The target is Cys-tRNA(Pro)/Cys-tRNA(Cys) deacylase from Bacillales.

Target sequence: MMKTNAMRLLEQHQVEYQILTFTYDETDLEAAQAAKEVGLPPSRVFKTLVLNGDKTGIVLASLPADCDLNLKALARASGNKKVELLPVKEIPKVTGYVREGVSPVGMKKNYPFYIDHRVTKEEKVAVSGGKRGVLMMLGSRDLIKITNAVLADLCHTDRTRS

Starting nanobody, numbered sequentially along the chain: DVQLVESGGGLVQAGGSLRLSCAASGFTFSDYYMNWGRQAPGKGREWVSFINFDGDLTAYASSVKGRFTISRDNAKNTLYLQMNNLKPEDTALYYCAKVSPGKKRPRISWGQGTQVTVSS

The predicted pose of the binder on its target:
Amino acid sequence: MMKTNAMRLLEQHQVEYQILTFTYDETDLEAAQAAKEVGLPPSRVFKTLVLNGDKTGIVLASLPADCDLNLKALARASGNKKVELLPVKEIPKVTGYVREGVSPVGMKKNYPFYIDHRVTKEEKVAVSGGKRGVLMMLGSRDLIKITNAVLADLCHTDRTRS
Amino acid sequence: DVQLVESGGGLVQAGGSLRLSCAASGFTFSDYYMNWGRQAPGKGREWVSFINFDGDLTAYASSVKGRFTISRDNAKNTLYLQMNNLKPEDTALYYCAKVSPGKKRPRISWGQGTQVTVSS
Repeated sequence: MMKTNAMRLLEQHQVEYQILTFTYDETDLEAAQAAKEVGLPPSRVFKTLVLNGDKTGIVLASLPADCDLNLKALARASGNKKVELLPVKEIPKVTGYVREGVSPVGMKKNYPFYIDHRVTKEEKVAVSGGKRGVLMMLGSRDLIKITNAVLADLCHTDRTRS
Repeated sequence: DVQLVESGGGLVQAGGSLRLSCAASGFTFSDYYMNWGRQAPGKGREWVSFINFDGDLTAYASSVKGRFTISRDNAKNTLYLQMNNLKPEDTALYYCAKVSPGKKRPRISWGQGTQVTVSS
């Protein structure tokens, strides 16, 4: 398997990780589906979203695959009045990754990165490996350290409200 | 100037309790998540606990869960850590930390720390 920037950065910092591969359907690229395919609870798979904040520019957010991003919470935590998802076509030039494989590790530039506090409830979590059909399982403490992640409260608590 | 001043450390026997305080000034305290970290002799700094703006959401390292309680008083600009059932491995210099947002990587401001020593 060809190593991604994410894998190379972990190895450069001597961070242990396990590769998890899965078969994916081009019509269902959701992180919750990836969790199912690798046999993990969706709470242990963290999806990474790329957003644009009106005051600070690009902001990264990672949160469990089974929750939805609370945009207002991210805006407050990141010092913005408003954040909005980056258009999918912009993701490769901003991140260096394809849209289906955005990893919080090994980004093209150092963007502010917020991760939902639920990451601390797991000893190990899975994130994108930086390409389609690949996740990396690694220690949650190692993930926070290598990404300089800021813990935040990013998930909606009431799924029936928008 | 951001200032974070920890206090309440000391020498305590295993099984004992201590309450740490962190007095904050130079910023609007209620606008920031706050954290506790610690550093044992000869080891790197370790994250201990996190609290959100209002104090209604907290998180803990597995090594302290169930024994430590983080809290904040936004009216007094003070962060707390209640440490119960202390163990010798909790011996460390304890720091509070403020994380500031920005256009680049967030910046971390640390206090000077307060020493906790747990004798067996």

All structures and outcomes described here are computed predictions rather than measurements.

## Mutant 1: L57N and A59I

L57N and A59I alter the binder's CDR2. Leu57 rests against target His117 and Asp153, while Ala59 grazes target His117 and Thr120. The predicted verdict on the pair is strongly detrimental. No reliable binding arrangement emerges, and the starting sequence remains the working design. A polar amide may replace leucine's packing surface poorly, or isoleucine may crowd the space around position 59.

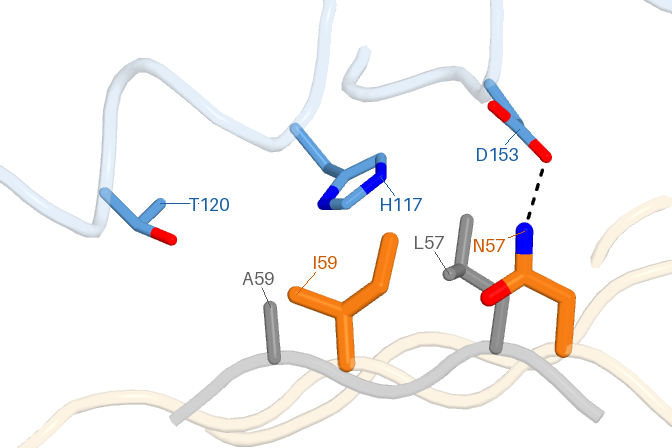
L57N and A59I, with old side chains gray, new ones orange, and target His117, Thr120 and Asp153 blue. The close-ups each come from a single predicted structure, whose polar contacts are dashed; a bond that most other predictions lack is treated as absent in the text.

## Mutant 2: K103P

K103P replaces a CDR3 lysine that lies against target Thr56. This substitution pushes predicted binding sharply downward. The complex cannot be modelled with confidence, and the mutant is set aside. Proline restricts the backbone, which may hinder the loop's fit in this particular sequence background.

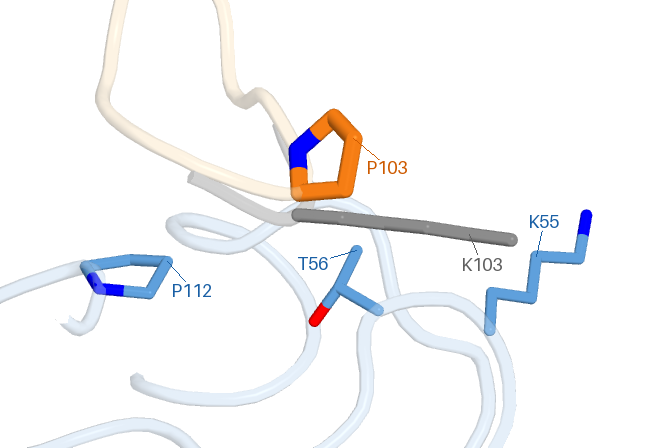
K103P beside target Lys55, Thr56 and Pro112.

## Mutant 3: K104G

K104G removes a CDR3 side chain that only brushes target Asn110 and Pro112. If it is introduced, binding is expected to improve. Gly104 has the same marginal contacts, so these do not explain the gain. Glycine may let the loop adopt a more comfortable backbone shape. K104G enters the working design.

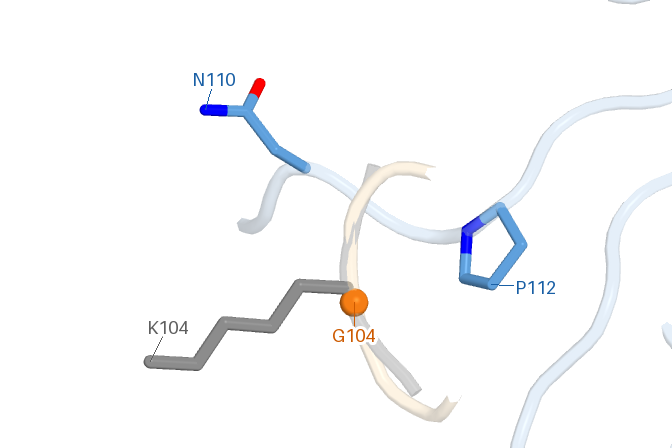
K104G near target Asn110 and Pro112.

## Mutant 4: D31P and Y33R

D31P and Y33R both fall in CDR1. Asp31 has no steady partner, whereas Tyr33 contacts target Ala77, Ala152 and Asp153 and hydrogen-bonds to the backbone of Asp153. The computed result is a severe loss, with no dependable pose, and neither substitution is kept. Arginine may be ill suited to the two alanines, although proline could also distort the loop.

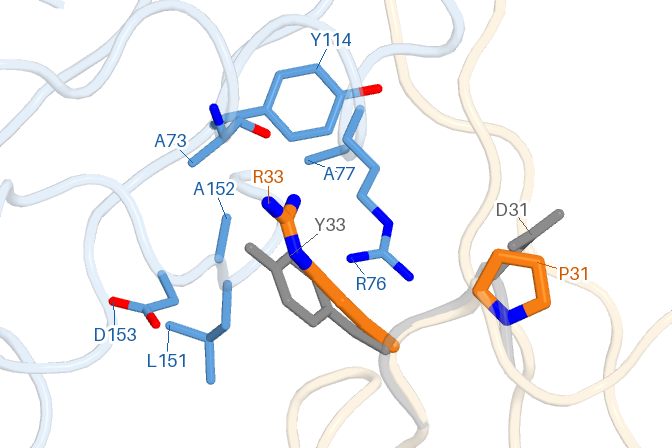
D31P and Y33R laid onto the working design's pose, near target Arg76, Ala77, Ala152 and Asp153.

## Mutant 5: G104V and R105Y

G104V and R105Y change adjacent CDR3 residues. Gly104 skims target Asn110 and Pro112, and Arg105 hydrogen-bonds to Asn110 while leaning on target Asn148. Together they drive predicted binding far down. The binder's placement becomes uncertain, and the working design stands. Valine may remove useful backbone freedom, or tyrosine may fail to reproduce arginine's polar contact.

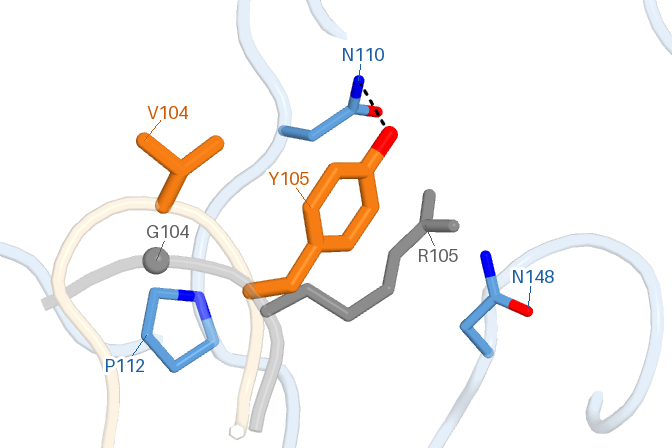
G104V and R105Y with target Asn110, Pro112 and Asn148.

## Mutant 6: F50I

F50I replaces a CDR2 ring seated against target His117, Leu151 and Ala152. With this substitution, binding is expected to weaken greatly. No convincing complex results, so Phe50 stays. Isoleucine is also hydrophobic, but it is smaller and branches next to the backbone, a shape that probably fits this surface badly.

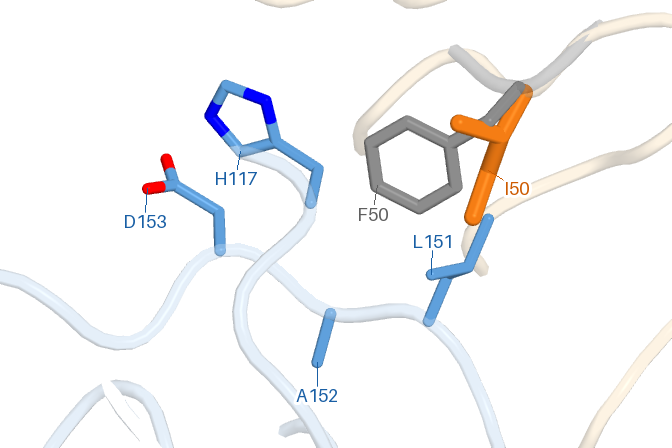
F50I laid onto the working design's pose, with target His117, Leu151, Ala152 and Asp153.

## Mutant 7: S30T and F50L

S30T changes a CDR1 serine that forms a backbone hydrogen bond with target Arg76, and F50L replaces the ring covering target His117, Leu151 and Ala152. The predicted effect is inconsequential, and the working design is unchanged.

Thr30 now only grazes Arg76, Leu50 retains just Leu151, and binder Tyr33 loses its contact with target Ala77. The contacts do not explain why these losses cost so little. Leucine branches farther from the backbone than isoleucine and may fit more easily, though compensation by Thr30 cannot be excluded.

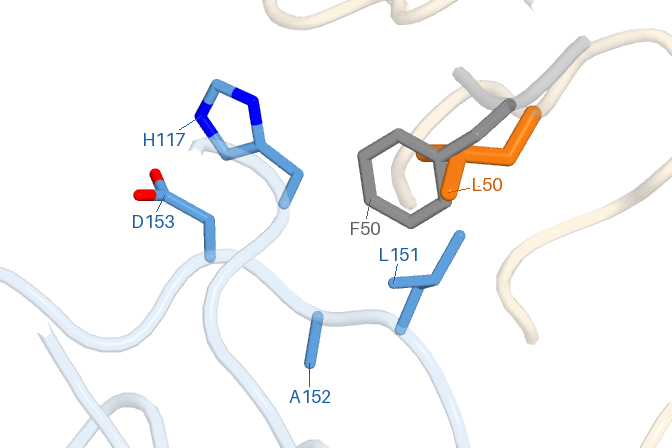
F50L beside target His117, Leu151, Ala152 and Asp153.

## Mutant 8: G102Y

G102Y adds a large ring to CDR3 where glycine lightly touches target Thr56 and Pro112. The substitution moves predicted binding downward. Tyr102 keeps only a faint contact with Pro112, so it appears to sacrifice glycine's flexibility without gaining useful packing. Gly102 is retained.

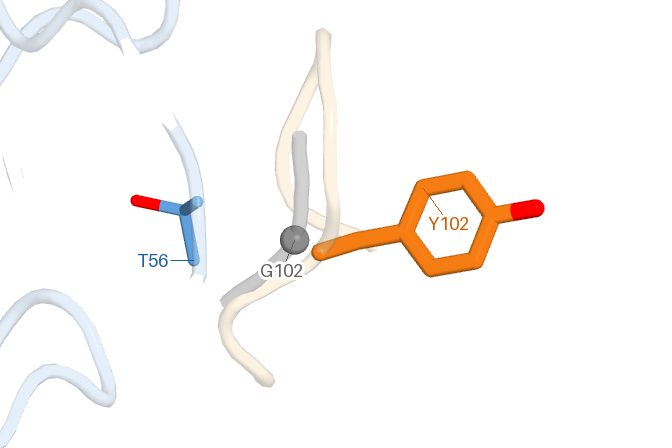
G102Y near target Thr56.

## Mutant 9: Y33R

Y33R, now alone, replaces the tyrosine that spans target Ala77, Ala152 and Asp153 and hydrogen-bonds to the Asp153 backbone. If it is made, modelled binding weakens drastically. The mutant has no well-defined pose and is dropped. Arginine is therefore enough to cause a large loss without D31P, plausibly because the alanine methyl groups offer nothing to stabilize a partly buried charge.

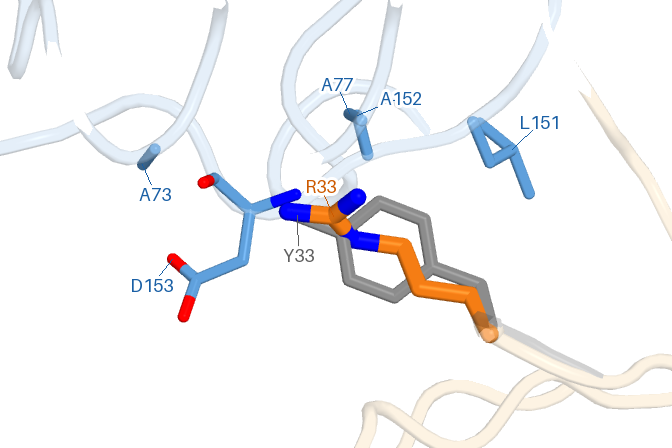
Y33R laid onto the working design's pose, near target Ala77, Ala152 and Asp153.

## Mutant 10: Y33M and K103P

Y33M replaces the same tyrosine, and K103P replaces the CDR3 lysine resting on target Thr56. The computed verdict is beneficial, and both join the working design.

Met33 lies against target Ala77 and Ala152, giving up the contact and hydrogen bond with Asp153, while Pro103 still meets Thr56. Flexible, nonpolar methionine is a plausible match for the alanines. Since K103P alone is strongly unfavorable in the starting sequence, its effect seems to depend on context. The adjacent Gly104 may let the loop accommodate proline, or Met33 may offset its cost; neither new substitution can be credited separately.

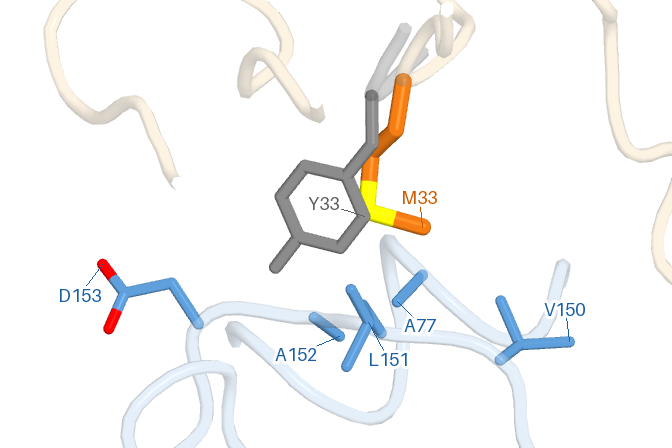
Y33M with target Ala77, Val150, Leu151, Ala152 and Asp153.

## Mutant 11: V99L

V99L lengthens a CDR3 side chain that sits against target Val150. It sends predicted binding steeply downward. No trustworthy arrangement is found, and Val99 stays. The two valines may fit so closely that leucine's extra carbon and different branching cannot be accommodated.

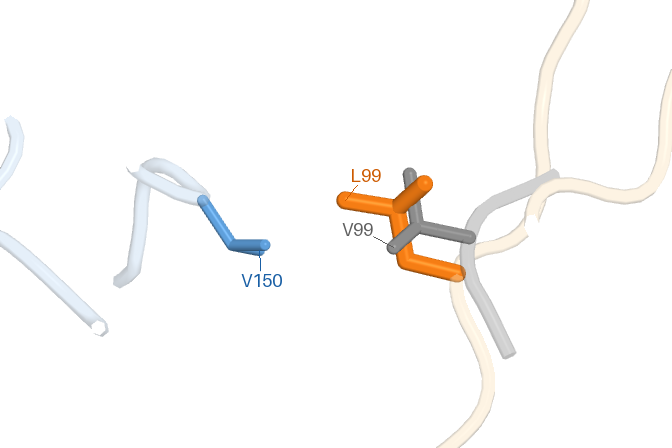
V99L beside target Val150.

## Mutant 12: L57I and R105K

L57I reshapes the CDR2 leucine lying on target His117 and Asp153, and R105K changes the CDR3 arginine contacting target Asn110 and Asn148. If both are introduced, binding is predicted to improve, and the pair is carried forward.

Ile57 keeps both partners, while Lys105 retains only Asn110. No new contact accounts for the gain. Each substitution preserves its residue's character, hydrophobic or positively charged, so a subtle improvement in fit at either site is possible.

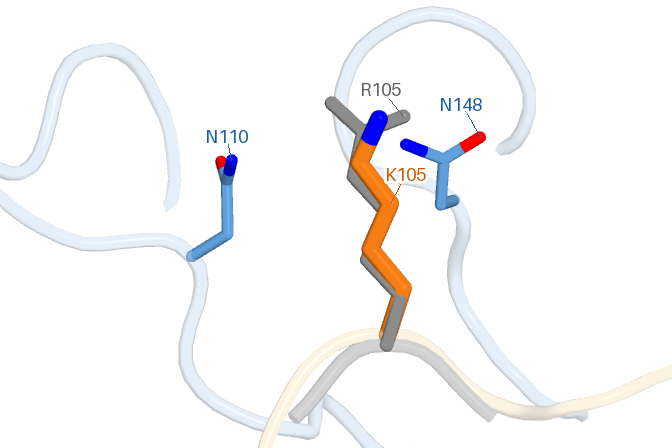
R105K with target Asn110 and Asn148.

## Mutant 13: F53A and P103L

F53A removes a CDR2 ring from target Arg76 and Ala77, and P103L replaces the proline against target Thr56. The prediction is heavily unfavorable. Without a credible pose, the mutant is discarded. Alanine probably cannot cover the target helix as phenylalanine does, but leucine may also change the shape of CDR3.

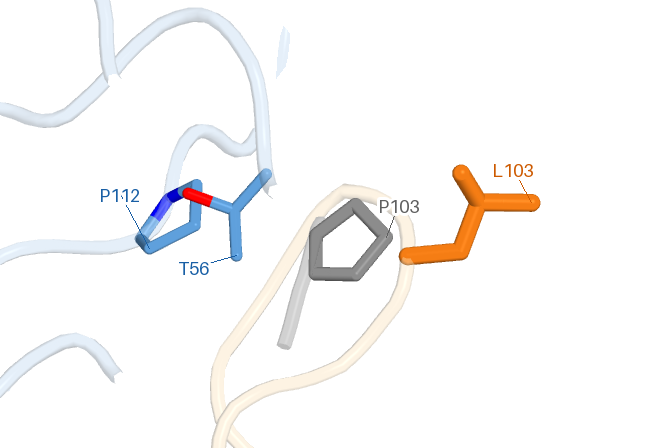
P103L near target Thr56 and Pro112.

## Mutant 14: D54Y and G104K

D54Y replaces a CDR2 aspartate that forms a salt bridge with target Arg76. G104K puts lysine where glycine brushes target Asn110, Tyr111 and Pro112. The combination lowers predicted binding greatly, leaving the complex unresolved and the working design unchanged. Tyrosine cannot preserve the charge pair, and mutant 3 already favors glycine over lysine at 104, so both may contribute.

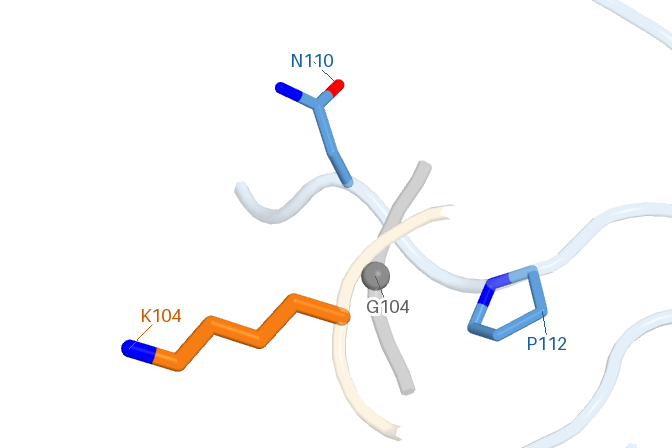
G104K near target Asn110 and Pro112.

## Mutant 15: M33F and G102Q

M33F replaces the methionine on target Ala77 and Ala152, and G102Q enlarges a glycine that skims target Thr56, Ser78 and Pro112. With both in place, binding is expected to be much weaker. The binder cannot be placed reliably, and neither is adopted. Glutamine may restrict the loop, as proposed for Tyr102. Phenylalanine might also fit poorly, though tyrosine's acceptance at 33 argues against ring size alone as the cause.

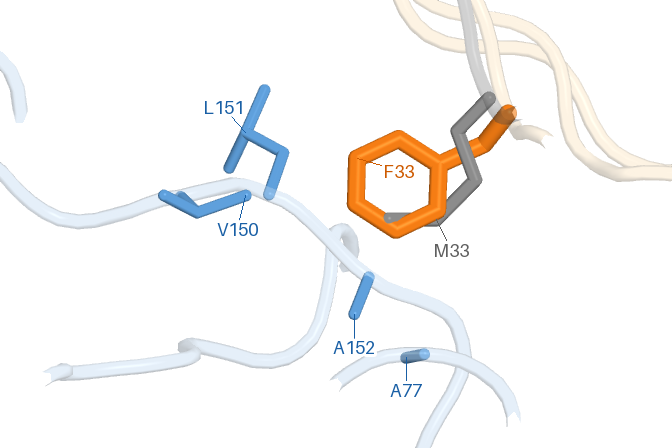
M33F with target Ala77, Val150, Leu151 and Ala152.

## The final design and the target's preferences

The best design is mutant 12, which carries Y33M, L57I, K103P, K104G and R105K. Its predicted binding is far better than that of the starting nanobody, and its interface is modelled with confidence.

Final sequence: DVQLVESGGGLVQAGGSLRLSCAASGFTFSDYMMNWGRQAPGKGREWVSFINFDGDITAYASSVKGRFTISRDNAKNTLYLQMNNLKPEDTALYYCAKVSPGPGKPRISWGQGTQVTVSS

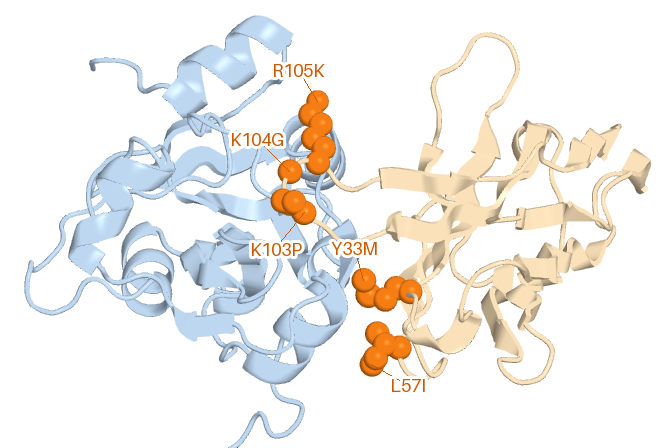
The final complex, with the target pale blue, the binder pale orange and side chains that differ from the start as orange spheres.

The predictions favor closely fitted nonpolar side chains over the target strand from Val150 to Ala152 and the nearby helices. Binder Val99 and Pro106 meet Val150, framework Trp47 covers target Thr120 and Leu151, Phe50 spans target His117, Leu151 and Ala152, and Met33 bridges target Ala77 and Ala152. Hydrophobic Ile57 adds packing on target His117 and Asp153, while target Arg76 receives both an aromatic partner, Phe53, and an acidic one, Asp54.

Against the target's loops, the favored CDR3 has glycines at 102 and 104, with Pro103 on target Thr56 and a long basic side chain, Lys105, on target Asn110. Pro103 is supported only in the company of Met33 and Gly104. Binder Pro101 rests on target Ser78 and Gly79 but, like Trp47 and Pro106, is never varied.

The predictions most clearly disfavor arginine at binder position 33, isoleucine at 50, leucine at 99 and tyrosine at 102. Paired substitutions also suggest, less certainly, keeping the ring at 53 and the negative charge at 54, and avoiding a polar side chain at 57.